User: What is the target, and where is its site?

Reply: It is a PilZ domain-containing protein from Sphingomonas. The site consists mainly of a loop and a nearby helix. Every structure and binding effect here is computed, not measured.

User: The target sequence is: MDTHSFGSDRATGGDDDHRHQQRVPIVMRARLRDRHSNKYDVRLLDLSVTGFRAEAHYSLDAGQIVWLAIPGMQGLEATIAWRHGLEIGCSFRQPLYPPVLEHIVKTLGH

The starting nanobody, numbered sequentially rather than by an antibody scheme, is: EVQLLESGGGEVQPGGSLRLSCAASGFTFSKAEMSWYRQAPGKQREWVSTIFILGSTVYAESVKGRFTISRDNAKNTLYLQMSSLRAEDTAVYYCAASYDPDYDDDEDGGGGPQYWGQGTLVTVKP

Predicted starting complex, target first:
Amino acid sequence: MDTHSFGSDRATGGDDDHRHQQRVPIVMRARLRDRHSNKYDVRLLDLSVTGFRAEAHYSLDAGQIVWLAIPGMQGLEATIAWRHGLEIGCSFRQPLYPPVLEHIVKTLGH
Amino acid sequence: EVQLLESGGGEVQPGGSLRLSCAASGFTFSKAEMSWYRQAPGKQREWVSTIFILGSTVYAESVKGRFTISRDNAKNTLYLQMSSLRAEDTAVYYCAASYDPDYDDDEDGGGGPQYWGQGTLVTVKP
């Protein structure tokens, strides 16, 4: 019987559940918009039901609200939760339903 | 004024089929993501299916393979074809729209559908 000294922390990279916190690595160009219609071409690094990470060469800071543009979908509202160098972490205002995440990954992968 | 009017609900035997319709007005239907939700007695409203602007569809696991969402942009109508119905599908079904006018910016708003219909009751007899 394995002990339970694991499985409670993000140190292992996964939050133990593919249905809610699964991150899907992707490397593709994507576009963010801000509330003033400024557009930012970014490199999307991964995506989960709760948010995404992106590489952005712009002055986008934690606390700002952006919309992730996915072809054929309404913009996905997110808040920039943190910035570390050129990398930003963004949290969706509403978590995606897992089938919606699957759809986005397929759309971006093709 | 945006309106979403569901119809087609009723009583059905287990294993039966129903088609729900949602007539939409007051916005550019072809530019909206359209969804179905349902709420069973005593439960929270749950997402059922979404059809995106370009026609791609996604479904909750509980209905995948049994329900088909579709849209007719010429008639401003959303449909849900339900088959192989089960007692657990008994609920009030709601049509919902996520619409952001092609103005030039998305609005500062929350996620999720902005517009909802009044619902239509589907009862699957035991």

How do they meet?

Reply: Binder Lys31, Glu33, Ile53 and Leu54 engage the target's Gly72 to Gln74 loop. Binder Trp47 and Val58 rest on the helix, and Phe52 spans both.

User: Do histidine in place of binder Phe52 and phenylalanine in place of Ser56 undermine that fit?

Reply: Yes, severely, in the prediction. Phe52 in CDR2 lies against target Met73, Val100 and His103, while Ser56 only grazes that histidine. No reliable pose emerges. Lost hydrophobic packing is plausible, but either mutation could be responsible.

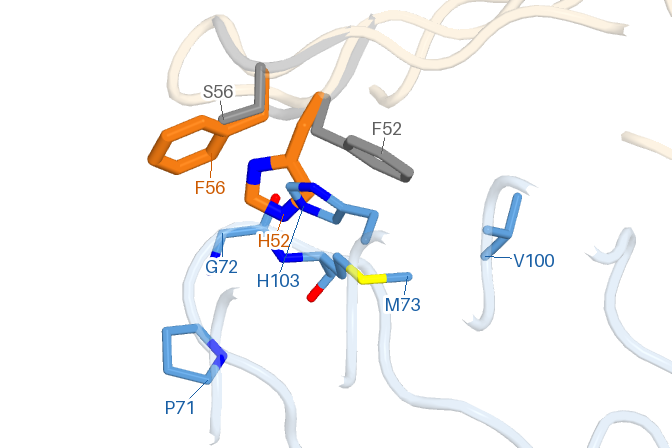
His52 and Phe56 on the earlier pose near target Met73, Val100 and His103, with old side chains gray, new ones orange and target residues blue. Throughout, dashed lines are the polar contacts of just the one model drawn; the description keeps to bonds found in a majority of the models.

User: With lysine in place of Phe52 and glutamine in place of Asp106, is the nanobody a weaker or stronger partner?

Reply: Far weaker, by prediction, with no dependable pose. Lysine brings charge to a largely nonpolar patch, which probably hurts, though binder Asp106's packing against target Trp67 may also matter.

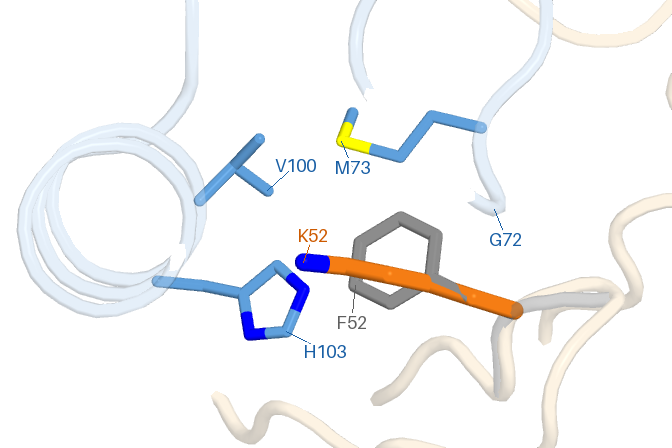
Lys52 on the earlier pose near target Met73, Val100 and His103.

User: What's the likely effect of tyrosine in place of Glu107 and isoleucine in place of Gly110?

Reply: A predicted loss in binding. In CDR3, Glu107 skims target Trp67, whereas tyrosine finds no lasting partner. Isoleucine, like glycine, brushes target Glu77, and just reaches Arg93. Binder Asp108 gains a salt bridge to target Arg33, so the contacts leave the loss unexplained.

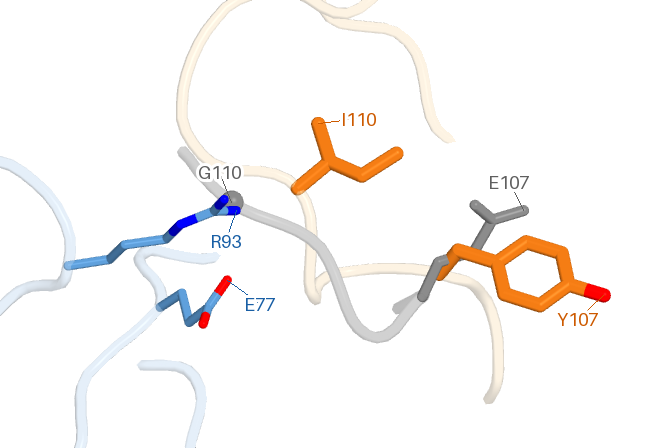
Tyr107 and Ile110 with target Glu77 and Arg93.

User: Is glutamate in place of Asp108, with tyrosine in place of Gly111, a gain or a loss?

Reply: A loss, as modelled. Neither acid holds a steady contact. Gly111 scarcely meets the target, while tyrosine covers its Leu76, Pro95, Leu96, Tyr97 and Val100. Extra packing evidently guarantees no improvement.

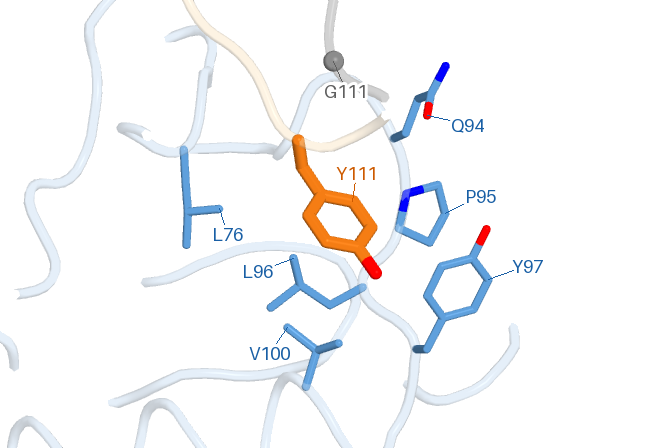
Tyr111 with target Leu76, Gln94 to Tyr97, and Val100.

User: Would aspartate in place of Leu54 and glycine in place of Ser56 compromise the binder's hold?

Reply: Yes, the predicted hold weakens. Position 54 still rests on target Gly72, and 56 still grazes target His103. Charge beside the target's backbone, or a floppier CDR2, might be the cost.

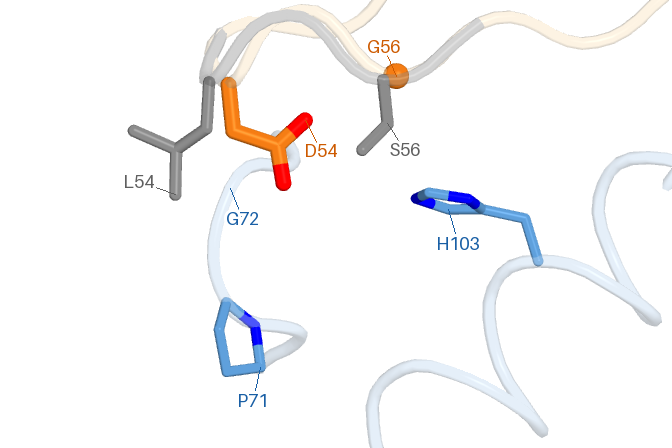
Asp54 and Gly56 with target Pro71, Gly72 and His103.

User: Do glutamate in place of Phe52, tyrosine in place of Val58 and glutamine in place of Tyr99 undermine the starting design?

Reply: Yes, predicted binding falls sharply, leaving no trustworthy pose. Originally, Val58 sits against target Pro99 and His103, and Tyr99 skims target Gln74. Replacing Phe52 again accompanies a large loss, which implicates its ring without isolating it.

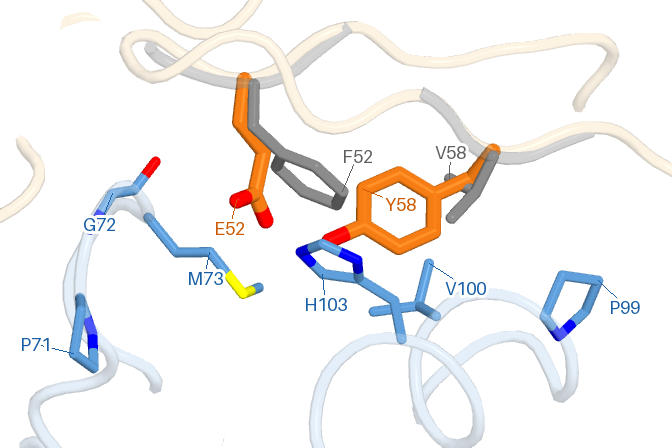
Glu52 and Tyr58 on the earlier pose near target Met73, Pro99, Val100 and His103.

User: Is the mutant with serine in place of Glu33 and arginine in place of Asp100 a weaker or stronger partner?

Reply: Much weaker, the predictions suggest, and its placement is uncertain. Both original residues hydrogen-bond with target Gln74. Serine may be too short to reach, or arginine too bulky to fit.

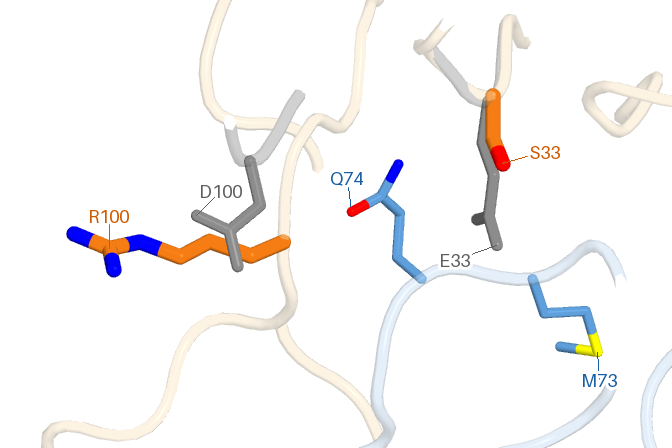
Ser33 and Arg100 on the earlier pose near target Met73 and Gln74.

User: What's the likely effect of serine in place of Asp100 and asparagine in place of Asp104?

Reply: A predicted gain, making this the best design so far. Position 100 trades its backbone hydrogen bond to target Gln74 for a light touch, and 104 brushes target Arg33 instead of Ser37 and Lys39. Binder Ile53 now meets target Met73. That packing, or less charge repulsion within the acidic CDR3, may help. Both mutations carry forward.

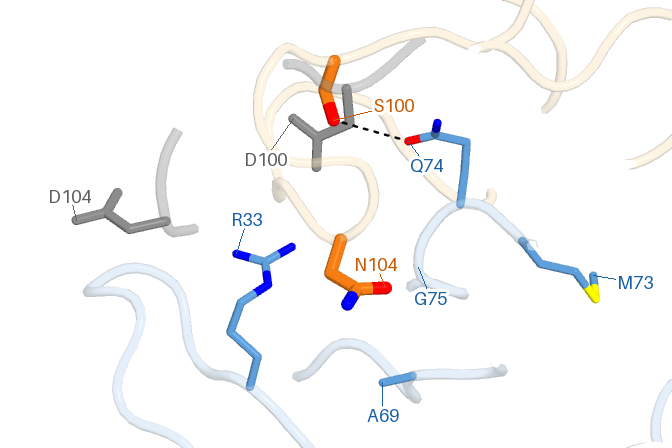
Ser100 and Asn104, old binder overlaid on the new pose, with target Arg33, Met73 and Gln74.

User: Do tryptophan in place of Tyr103, serine in place of Gly109 and proline in place of Gly111 bring a gain or a loss?

Reply: A large computed loss. Tryptophan grazes target Ser37 where tyrosine has no stable partner, serine drops a faint contact with target Glu77, and proline settles against target Glu77 and Arg93. Binder Ile53 leaves target Met73, perhaps outweighing those additions.

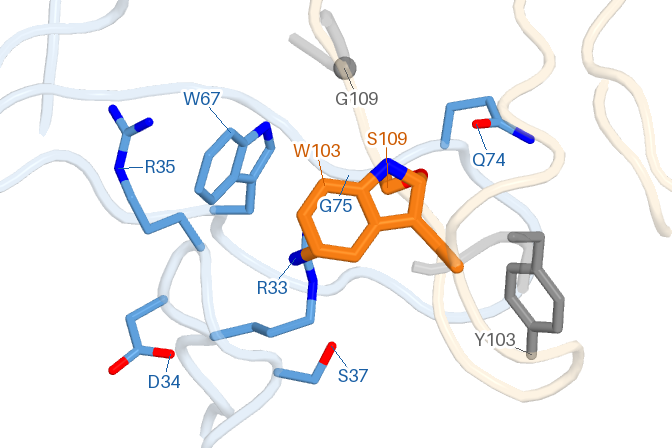
Trp103 and Ser109, old binder overlaid on the new pose, with target Arg33, Ser37 and Trp67.

User: Would leucine in place of Glu33, tryptophan in place of Tyr99 and asparagine in place of Asp106 compromise the hold?

Reply: Yes, it is expected to loosen greatly, and no convincing pose remains. Tyr99 and Asp106 make only glancing contacts, but Glu33 hydrogen-bonds to target Gln74's backbone. Leucine's side chain cannot, making it the leading suspect.

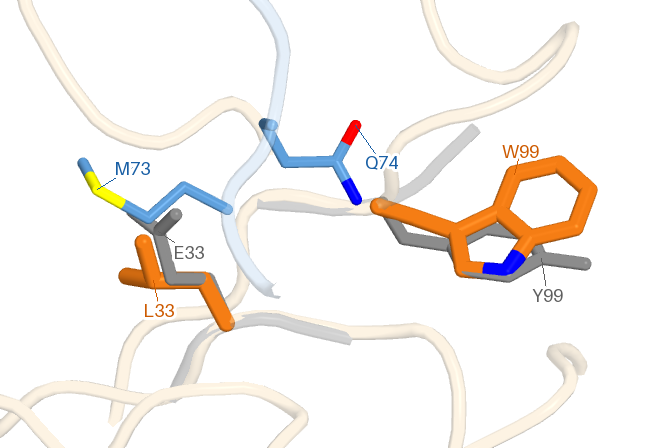
Leu33 and Trp99 on the earlier pose near target Met73 and Gln74.

User: Do glycine in place of Glu107 and alanine in place of Gly112 undermine the best design so far?

Reply: No, predicted binding keeps pace, though the pair is not retained. Position 107 has no lasting contact either way, and 112 still just reaches target Gln94.

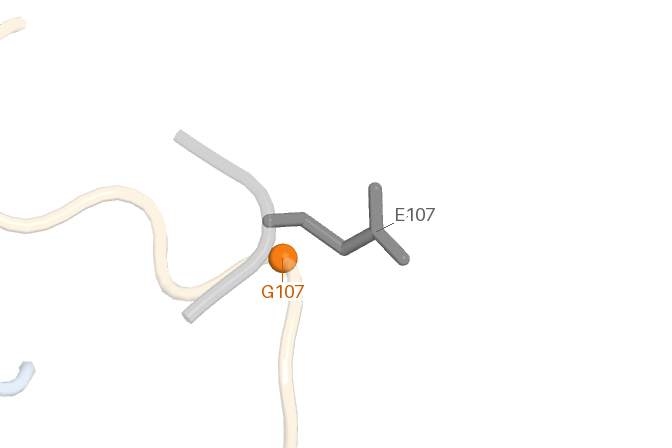
Gly107, with no target residue close enough to draw.

User: With threonine in place of Asn104, proline in place of Gly111 and alanine in place of Gly112, is the binder weaker or stronger?

Reply: Stronger, as modelled, and all three carry forward. The pose shifts, and position 104 gives up its faint contact with target Arg33. Instead of skimming target Gln94, the proline lies against target Trp67 and the alanine against Gln74. Binder Ile53 also reaches that glutamine, and binder Asp108 forms a salt bridge with target Lys39. Replacing glycines may stiffen CDR3 usefully, but the same proline appears in an earlier large loss, so context seems to matter.

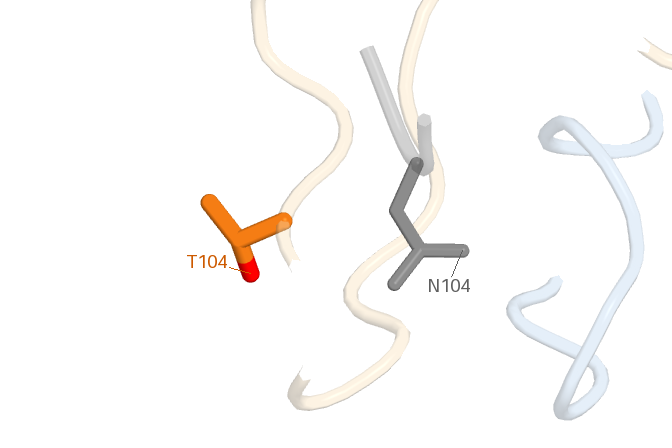
Thr104, old binder overlaid on the new pose, with no target residue nearby.

User: What's the likely effect of glycine in place of both Ser56 and Glu107?

Reply: A loss in predicted binding. Position 56 still grazes target His103, while 107 leaves the target loop. The pose moves: binder Glu33 gains packing on that loop, but binder Asp108 and Pro111 lose target Lys39 and Trp67. Both mutants carrying Gly56 fare worse, hinting that serine steadies CDR2.

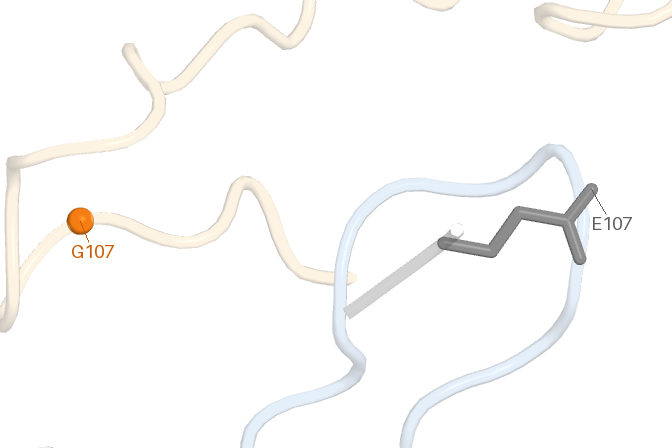
Gly107, old binder overlaid on the new pose, with no target residue nearby.

User: Are glutamate in place of Ala32, threonine in place of Ser56 and proline in place of Gly110 a gain or a loss?

Reply: A heavy predicted loss, without a credible pose. All three original residues touch the target lightly: Ala32 at its Gln74, Ser56 at its His103, and Gly110 around its Arg33 and Trp67. Crowding or a constrained backbone is possible, but the contacts single out no cause.

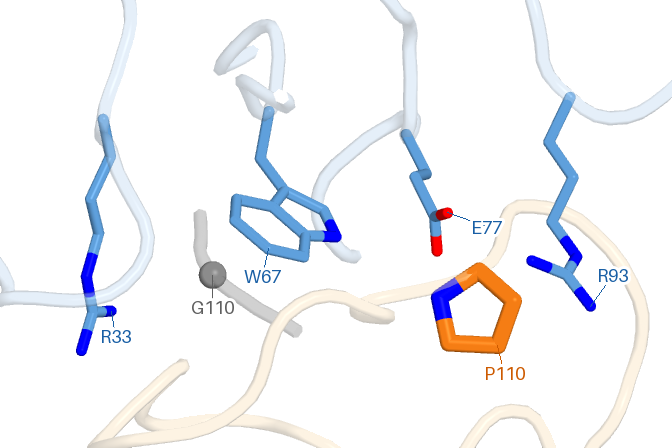
Pro110 on the earlier pose near target Arg33, Trp67, Glu77 and Arg93.

User: Would threonine in place of Leu54, serine in place of Tyr103 and glutamine in place of Ala112 compromise the hold?

Reply: Yes, the modelled hold is far weaker. Tyr103 and Ala112 both press on target Gln74; in the shifted pose, serine has no steady partner and glutamine moves to target Gln94. Threonine hardly reaches target Gly72, where leucine sits. Binder Ile53 loses its backbone bond to that glycine and its packing on target Met73, and binder Phe52 loses target Val100. The disruption seems to reach the core.

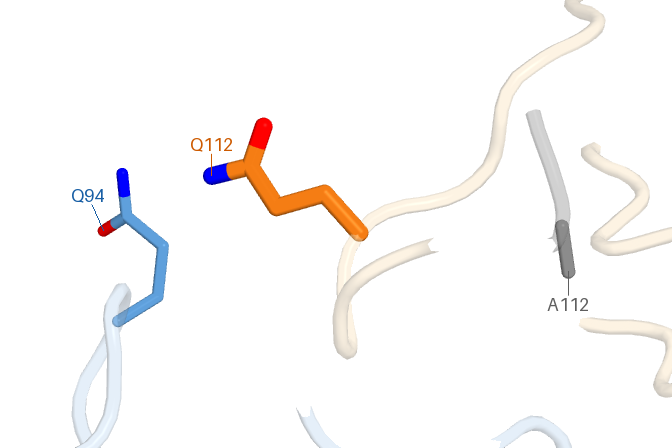
Gln112, old binder overlaid on the new pose, with target Gln94.

User: Do glycine in place of Glu107 and threonine in place of Pro113 undermine the best design so far?

Reply: No, they are predicted to build on it, and both are kept. Glycine skims a longer stretch of the target than glutamate, between Leu68 and Gly75, while 113 remains without steady contact. Binder Glu33 gains packing on target Met73 and Gln74, and binder Ser98 swaps packing for a backbone hydrogen bond to that glutamine. Gly107 also appears in neutral and weaker mutants, so the pair may work by letting this particular CDR3 settle.

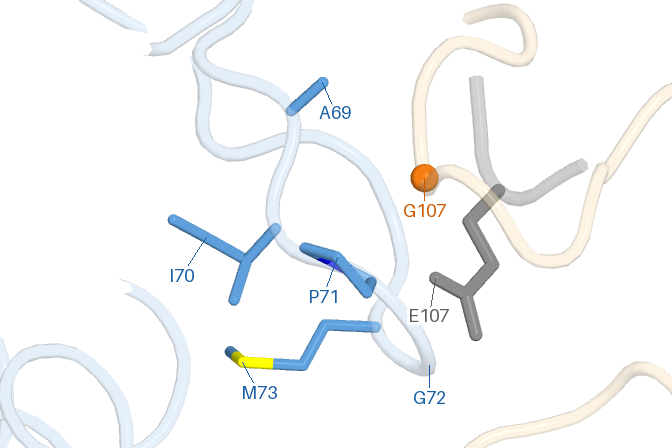
Gly107 with target Ala69 to Met73.

User: Is the mutant with threonine in place of Tyr103 and asparagine in place of Asp106 a weaker or stronger partner?

Reply: Apparently neither, by prediction, so it is not kept. Tyrosine lies on target Gly72 and Met73, whereas threonine hydrogen-bonds to target Gln74; 106 stays peripheral. The new bond may offset lost contacts between binder Ile53, Asp108 and Gly109 and target Gln74, Lys39 and Arg33, respectively.

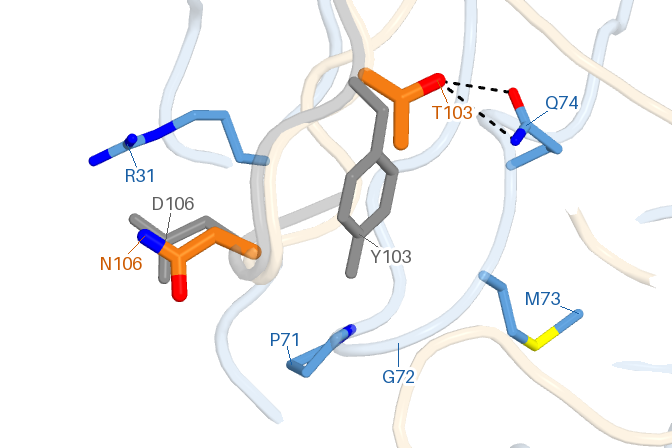
Thr103 and Asn106 with target Arg31 and Pro71 to Gln74.

User: Which design is best overall?

Reply: The one carrying Ser100, Thr104, Gly107, Pro111, Ala112 and Thr113, all in CDR3. It is predicted to bind far better than the start, with a confidently modelled interface: EVQLLESGGGEVQPGGSLRLSCAASGFTFSKAEMSWYRQAPGKQREWVSTIFILGSTVYAESVKGRFTISRDNAKNTLYLQMSSLRAEDTAVYYCAASYSPDYTDDGDGGPATQYWGQGTLVTVKP

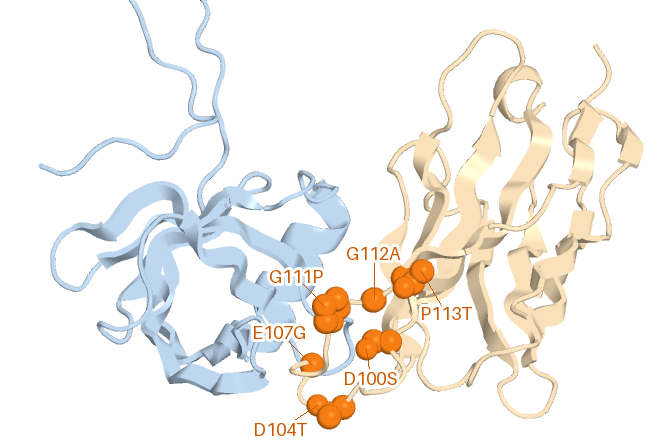
The final complex, target pale blue and binder pale orange, with side chains that differ from the start as orange spheres.

User: What does this target want from a binder?

Reply: The predictions favor hydrogen bonds and close packing along the target's Gly72 to Gln74 loop, from binder Glu33, nonpolar Ile53 and Leu54, and the backbones of Lys31, Ser98 and Asp105. Around the target helix, they favor the binder's aromatic Tyr37, Trp47 and Phe52, with Val58 alongside. In CDR3, they favor an acid at 108 facing target Arg31 and Lys39, proline at 111 against target Trp67, and a small side chain at 112.

They disfavor polar or charged replacements for binder Phe52, losing Glu33, glycine at 56, and bulky additions at 110 to 112. Because the mutations come in groups, each preference remains an inference.